# Reshaping a nanobody's interface with carboxymuconolactone decarboxylase

The starting design was a 118-residue nanobody, modelled with all three CDR loops and part of its framework against a carboxymuconolactone decarboxylase from Actinomycetes. All structures and outcomes here were computed, and none was measured in an assay.

Target sequence: MTLTFPDHTTETAPAEAAPTLKRVAAAFGGTLPTAVARMAEAPQLLDAFLTTSRLFQGSTLTTLEQEVLILTVAVRNGCDVCIEMHAATLRRLGHADLEPALRADLPLDDARLAALQRFTHDVMDHTGAVPDALQNAFAAAGFTPRQALEVVLGVGAYTLSTYANRLTGA

Starting nanobody: QVQLVESGGGLVQPGGSLRLSCVASGFTASSYLANWFRQAPGKEREFVAGVRLSSGSTYYADSVKGRFTVSRDDAKNTVYLQMNSLKPEDTGVYYCKRRFYGRGRPLWGQGTQVTVSS

Structure prediction before any mutation:
Amino acid sequence: MTLTFPDHTTETAPAEAAPTLKRVAAAFGGTLPTAVARMAEAPQLLDAFLTTSRLFQGSTLTTLEQEVLILTVAVRNGCDVCIEMHAATLRRLGHADLEPALRADLPLDDARLAALQRFTHDVMDHTGAVPDALQNAFAAAGFTPRQALEVVLGVGAYTLSTYANRLTGA
Amino acid sequence: QVQLVESGGGLVQPGGSLRLSCVASGFTASSYLANWFRQAPGKEREFVAGVRLSSGSTYYADSVKGRFTVSRDDAKNTVYLQMNSLKPEDTGVYYCKRRFYGRGRPLWGQGTQVTVSS
């Protein structure tokens, strides 16, 4: 037996999710992305993801750095819908040239972006207990302790969405 | 536990062909990314070719584009590297690196030697 995850609407979802689903639908021209429609089965998960992703967008990492992190998580976690969504964002930002390396989980040519990719893996690989040498490499690339914790925020936020999308089949 | 085993390396003359295999054993978990790397003596390991198994997209280093082809047989948990028109510059140990759903870190095989010389 397997779980099923319906494509919720504002009418079928738990009542707690309806205001959030209405806001998301309005932002997407009246239709809900499948990922959001399925997350709405657990309103607290949907709210947690939207809140943490919004907070991450306000980090001191640049918009490009944020997308590099997100794609690193999405590729690592094998979330194809996440990869396509954020690759499209990368193209809109004018950075389509980075897409092949990110999709293949290869270091980017830019040293700062490559260090961000590496540290994003290090956080996940070590479950937060990143060895001093790897922390020092991140700092040497010009990142701050605040930005190290902002990586943790981004990993957390995009673990929620990549896991939910994989589980629900979105 | 999961292990990767590369095979198919050997000695070949310039212009020849080899087909490398990377077999995953130890469980039936889905692999979603497979990359081939190579390392020549005294050089750093370099990317050669790869495939994102979830989408089928393939990627090649410029130095091998048009000569090498990545393929797969999902029923055998195997990824292949077909190497045609081999050159002495292709000499090295070839490594398979794969990522699997449900694992945090990638797995590496032990490597297989490819030597291209007359």

Residues are numbered sequentially along each chain, not by an antibody scheme. In CDR1, Tyr32 lay against the target's Arg76 and Gly78, while Leu33 and Asn35 met its Ala104. Framework residues Phe37 and Phe47 covered the target's Leu106. In CDR2, Arg52 and Ser54 engaged the target's Asp80, with Tyr59 beside its Pro100, Arg103 and Ala104. CDR3 reached the target's Arg76, Asp105, His121, Asp125 and Arg166. Every change below was made in the nanobody.

## 1. Positions 33 and 99

With leucine 33 to lysine and arginine 99 to glutamine, predicted engagement of the target faded. Leu33 had rested against the target's Ala104. Arg99, though close to the like-charged target Arg76, had formed a salt bridge with target Asp105 and a hydrogen bond with His121. The mutant could not be placed reliably. Adding charge at a nonpolar contact and removing it from an ion pair were both plausible costs, and the starting design stayed.

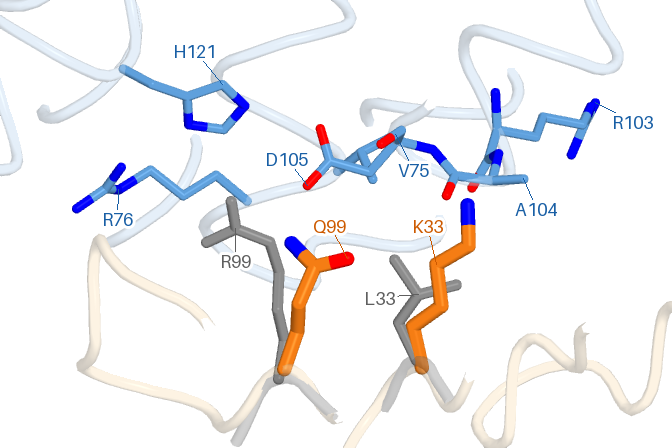
Leucine 33 to lysine and arginine 99 to glutamine, laid onto the earlier pose near target Ala104, Asp105 and His121, with old side chains gray, new ones orange and target residues blue. Dashes in these pictures mark polar contacts in a single prediction; the text counts only contacts that most of the models share.

## 2. Positions 35 and 97

With asparagine 35 to threonine and lysine 97 to arginine in place, the target was predicted to be engaged about as well as before. The shorter Thr35 lost the hydrogen bond to the backbone of target Ala104. In CDR3, Lys97 had only grazed target Asp105, whereas Arg97 hydrogen-bonded to the backbone of both residues. Loss and gain may have cancelled, and neither change was kept.

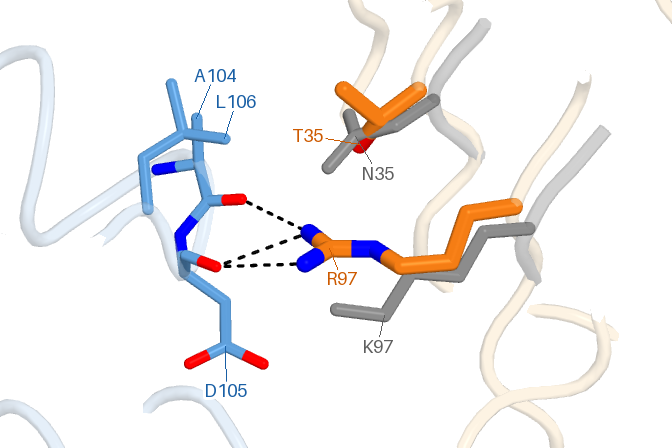
Asparagine 35 to threonine and lysine 97 to arginine beside target Ala104, Asp105 and Leu106.

## 3. Positions 32 and 52

Changing tyrosine 32 to glutamine and arginine 52 to phenylalanine left the starting design the better predicted binder. Tyr32 had hydrogen-bonded to the backbone of target Arg76, and Arg52 had paired with target Asp80 while touching Ile83. Phenylalanine could suit an isoleucine neighbour but cannot form a salt bridge. No dependable pose emerged to show which change mattered.

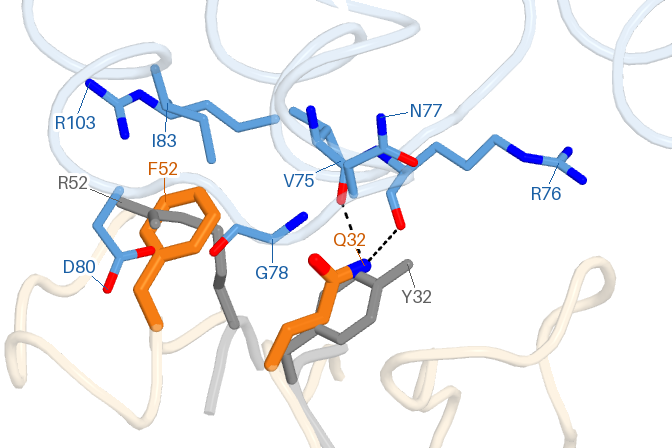
Tyrosine 32 to glutamine and arginine 52 to phenylalanine near target Arg76, Gly78, Asp80 and Ile83.

## 4. Positions 99 and 105

For the mutant with arginine 99 to glycine and arginine 105 to glutamine, engagement likely weakened. These CDR3 arginines had each met a target aspartate: Arg99 bridged to Asp105, and Arg105 lay along Asp125 and bonded to its backbone. The new pose was uncertain, but removing positive charge opposite acidic residues was a reasonable suspect. The starting design remained the best so far.

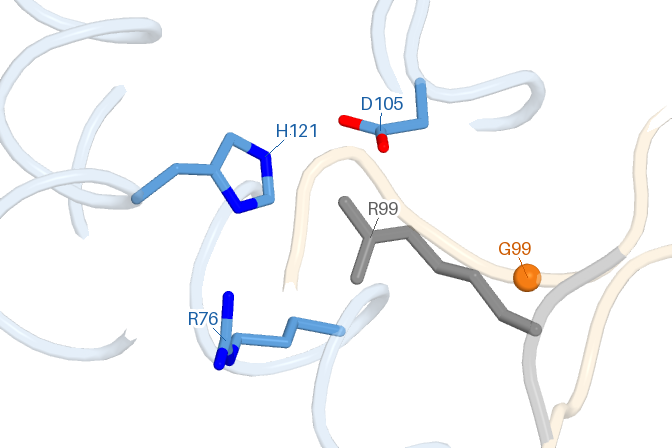
Arginine 99 to glycine near target Arg76, Asp105 and His121.

## 5. Positions 59 and 104

With tyrosine 59 to leucine and glycine 104 to asparagine, the target was engaged better in the prediction. Leu59 still touched target Pro100 but no longer reached its Arg103 or Ala104. In CDR3, Asn104 kept glycine's backbone hydrogen bond to target Arg76, and its amide added bonds to Arg76 and the backbone of target Met124. Those bonds offered a possible explanation, though the changes were not tested apart. Both were carried forward.

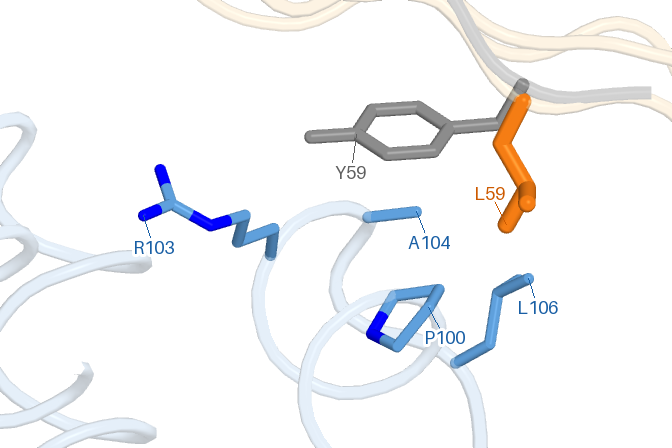
Tyrosine 59 to leucine beside target Pro100, Arg103 and Ala104.

## 6. Positions 52 and 101

After arginine 52 to tyrosine and tyrosine 101 to leucine, the best design so far remained by far the better predicted binder. In that design, Arg52 bridged to target Asp80 and hydrogen-bonded to the backbone of target Val75 and Arg103, a network that a single tyrosine hydroxyl could hardly reproduce. Tyr101 had lain against target Gly78 and Arg166, and leucine offered no ring to replace it. The mutant's placement was unresolved, so either change could have been responsible.

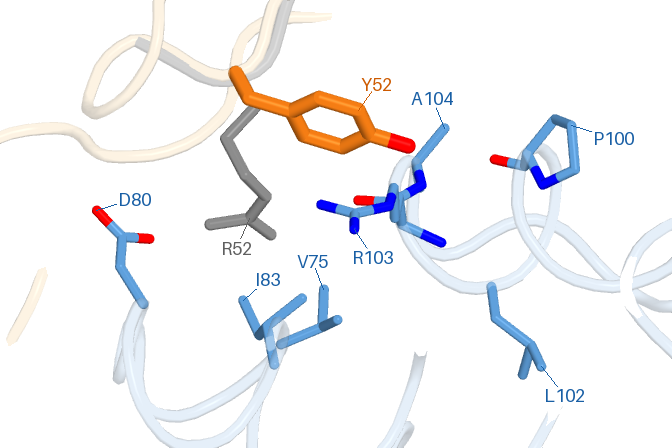
Arginine 52 to tyrosine, laid onto the earlier pose near target Val75, Asp80, Ile83 and Arg103.

## 7. Positions 32 and 54

With tyrosine 32 to arginine and serine 54 to asparagine, predicted engagement declined. Tyr32 had lain against target Arg76, and Ser54 had hydrogen-bonded to target Asp80. An arginine at 32 might have been repelled by Arg76, and the longer asparagine might have fitted Asp80 poorly. Without a trustworthy pose these remained guesses, and the changes were dropped.

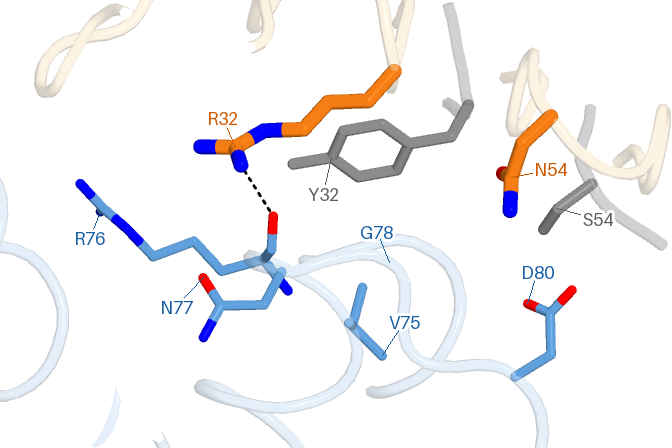
Tyrosine 32 to arginine and serine 54 to asparagine near target Arg76, Gly78 and Asp80.

## 8. Positions 101 and 104

With tyrosine 101 to asparagine and asparagine 104 to aspartate in place, the target was expected to be engaged less well than by the best design so far. One change removed the ring beside target Gly78 and Arg166. The other removed the amide that could donate a hydrogen bond to the backbone of target Met124. The model found no convincing arrangement, and neither change was retained.

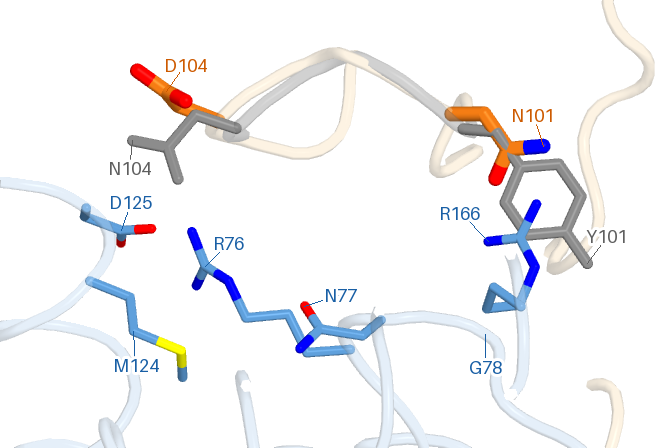
Tyrosine 101 to asparagine and asparagine 104 to aspartate, laid onto the earlier pose near target Arg76, Met124, Asp125 and Arg166.

## 9. Positions 54 and 55

Changing serine 54 to histidine and serine 55 to threonine left the best design so far well ahead in predicted binding. Ser54 had hydrogen-bonded to target Asp80, which Ser55 only brushed. Larger side chains may have crowded this part of CDR2, although the mutant's pose was too uncertain to confirm it.

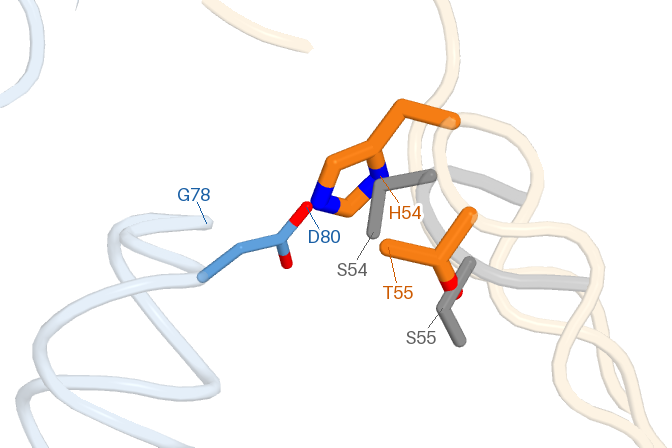
Serine 54 to histidine and serine 55 to threonine near target Gly78 and Asp80.

## 10. Position 104

The asparagine 104 to proline mutant's engagement likely faded. Its backbone still hydrogen-bonded to target Arg76, but the side-chain bonds to Arg76 and target Met124 disappeared. Because this change came alone, it suggested that the amide contributed something beyond the backbone contact, though proline may also have constrained the loop. Asn104 stayed.

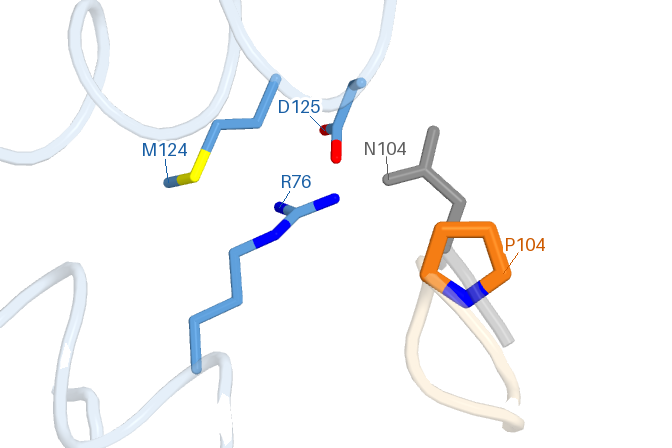
Asparagine 104 to proline beside target Arg76, Met124 and Asp125.

## 11. Position 32

With tyrosine 32 to proline in place, the target was predicted to be engaged far better than by the best design so far. Local contacts did not explain this: Pro32 only skimmed target Val75, Arg76 and Gly78, giving up tyrosine's hydrogen bond and close fit.

CDR3, however, rearranged its contacts. Arg99 moved its salt bridge from target Asp105 to Asp125 and regained a hydrogen bond to His121. Asn104 settled against target Asp125 and lost its side-chain bond to Arg76, while Arg105 lost its bond to the Asp125 backbone. A smaller, more rigid residue in CDR1 may have let the nanobody seat differently. Pro32 was carried forward.

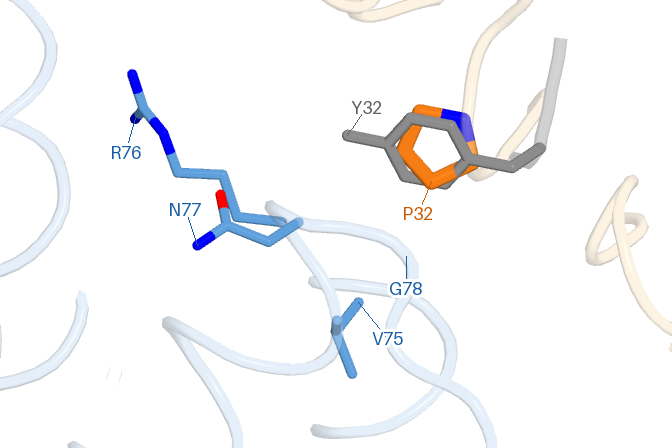
Tyrosine 32 to proline beside target Val75, Arg76 and Gly78.

## 12. Position 33

Leucine 33 to lysine, now made alone, left the best design so far a much better predicted binder than the mutant. Leu33 had covered the small nonpolar side chain of target Ala104, and the lysine version had no reliable pose. The site probably could not accommodate a charge in place of that hydrophobic contact.

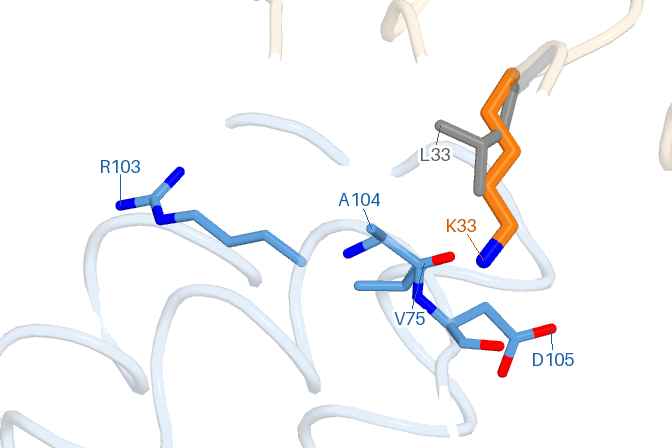
Leucine 33 to lysine, laid onto the earlier pose near target Val75, Arg103, Ala104 and Asp105.

## 13. Positions 54 and 104

With serine 54 to isoleucine and asparagine 104 to serine, predicted engagement fell sharply. Ile54 pressed against target Gly78 and Asp80 but could not replace serine's hydrogen bond. Asn104 had by now been bonding to target Arg76, Thr127 and the backbone of Asp125, whereas the shorter Ser104 made only glancing contact with Arg76 and Asp125. Both sites lost polar interactions, and both changes were discarded.

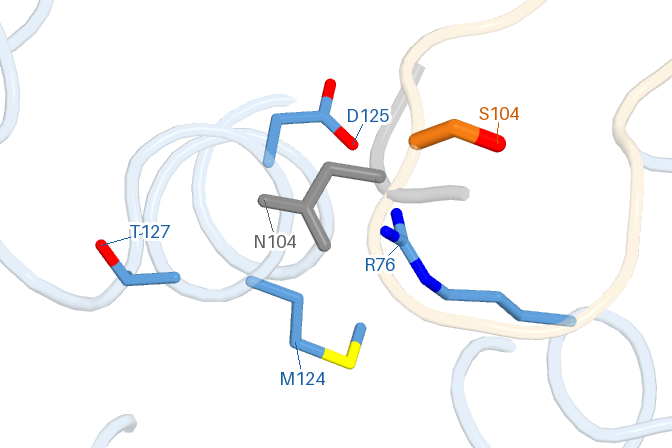
Asparagine 104 to serine near target Arg76, Asp125 and Thr127.

## 14. Positions 33 and 54

With leucine 33 to aspartate and serine 54 to alanine in place, the target was expected to be engaged far less well. Aspartate brought charge to the nonpolar contact with target Ala104, and alanine lacked the hydroxyl that had bonded to target Asp80. The mutant could not be positioned with confidence, but the result agreed with the other changes tried at both sites. The best design so far stood.

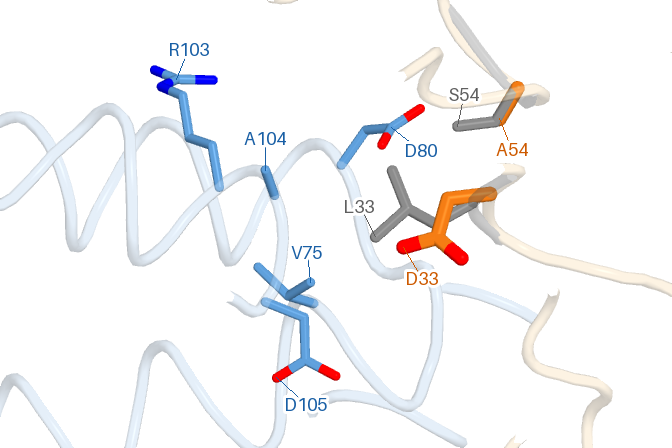
Leucine 33 to aspartate and serine 54 to alanine, laid onto the earlier pose near target Asp80, Ala104 and Asp105.

## 15. Positions 59 and 105

With leucine 59 to tyrosine and arginine 105 to lysine, the best design so far was outperformed as a predicted binder. The restored Tyr59 lay against target Arg103 and Ala104, where leucine had reached only Pro100. Lys105 kept a positive side chain against target Asp125 but lost arginine's hydrogen bond to His126. The broader ring may have helped, though the gain belonged to the pair. Both changes were kept.

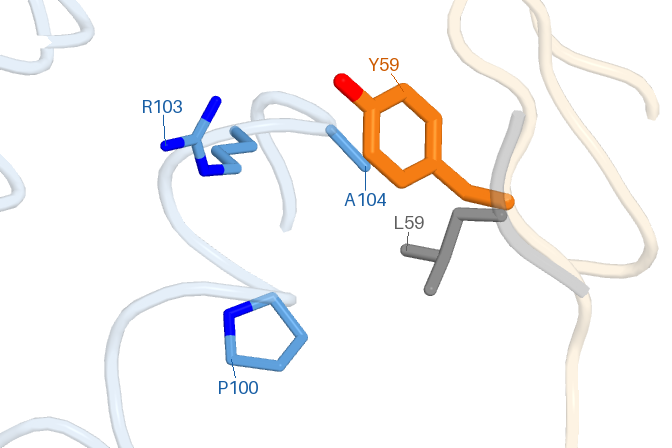
Leucine 59 to tyrosine beside target Pro100, Arg103 and Ala104.

## 16. Position 104

The asparagine 104 to aspartate mutant's engagement likely weakened. Asp104 kept the backbone bond to target Arg76 and still touched Asp125, but the hydrogen bonds to the Asp125 backbone and Thr127 were gone. Although similar in shape, aspartate lacks asparagine's donor group, and its charge may have been unwelcome beside an acidic target residue. Asn104 was retained.

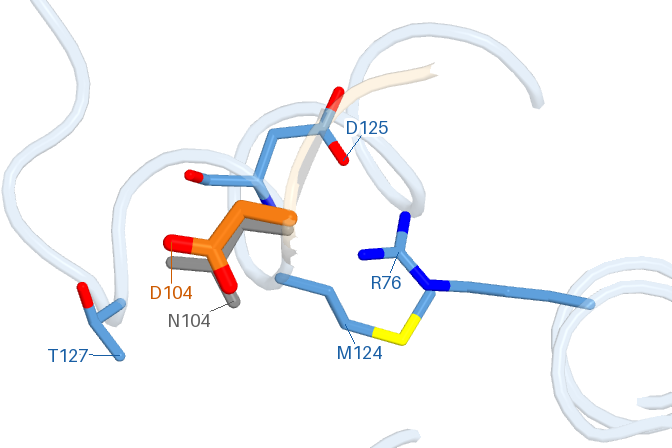
Asparagine 104 to aspartate beside target Arg76, Asp125 and Thr127.

## The final design and what the target favors

Mutant 15 was the best overall, with a confidently modelled interface and far better predicted binding than the start. Its net changes were tyrosine 32 to proline, glycine 104 to asparagine and arginine 105 to lysine.

Final nanobody: QVQLVESGGGLVQPGGSLRLSCVASGFTASSPLANWFRQAPGKEREFVAGVRLSSGSTYYADSVKGRFTVSRDDAKNTVYLQMNSLKPEDTGVYYCKRRFYGRNKPLWGQGTQVTVSS

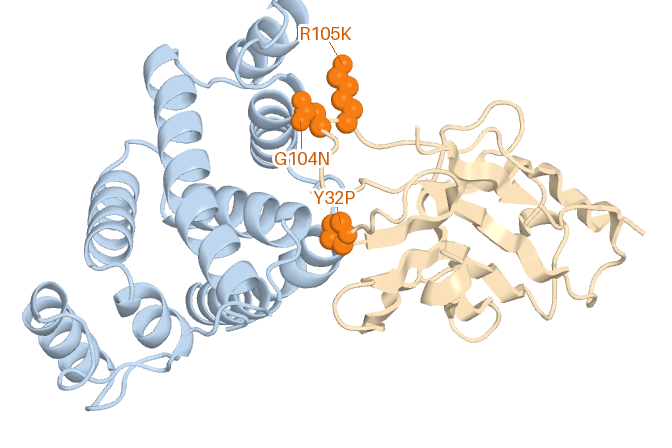
The whole final complex, with the target pale blue, the nanobody pale orange and the side chains that differ from the start shown as orange spheres.

The predictions favored nonpolar cover for the target's Ala104 and Leu106, supplied by the nanobody's Leu33, Tyr59 and the unvaried Phe37 and Phe47, with Asn35 bonding to the Ala104 backbone. Around the target's Asp125, they favored positive side chains at nanobody positions 99 and 105 and a neutral amide at 104 that also reached target Thr127. At position 32, proline was preferred despite making little contact itself.

The predictions also supported keeping the small hydroxyl of Ser54 against target Asp80, the ring of Tyr101 against target Arg166, and Arg52, which ended up touching target Ile83 and bonding to the Arg103 backbone without its earlier salt bridge. That support, like the support for Arg99, came only from paired changes. The clearest things to avoid were lysine at position 33 and proline or aspartate at 104, each of which lowered predicted binding on its own.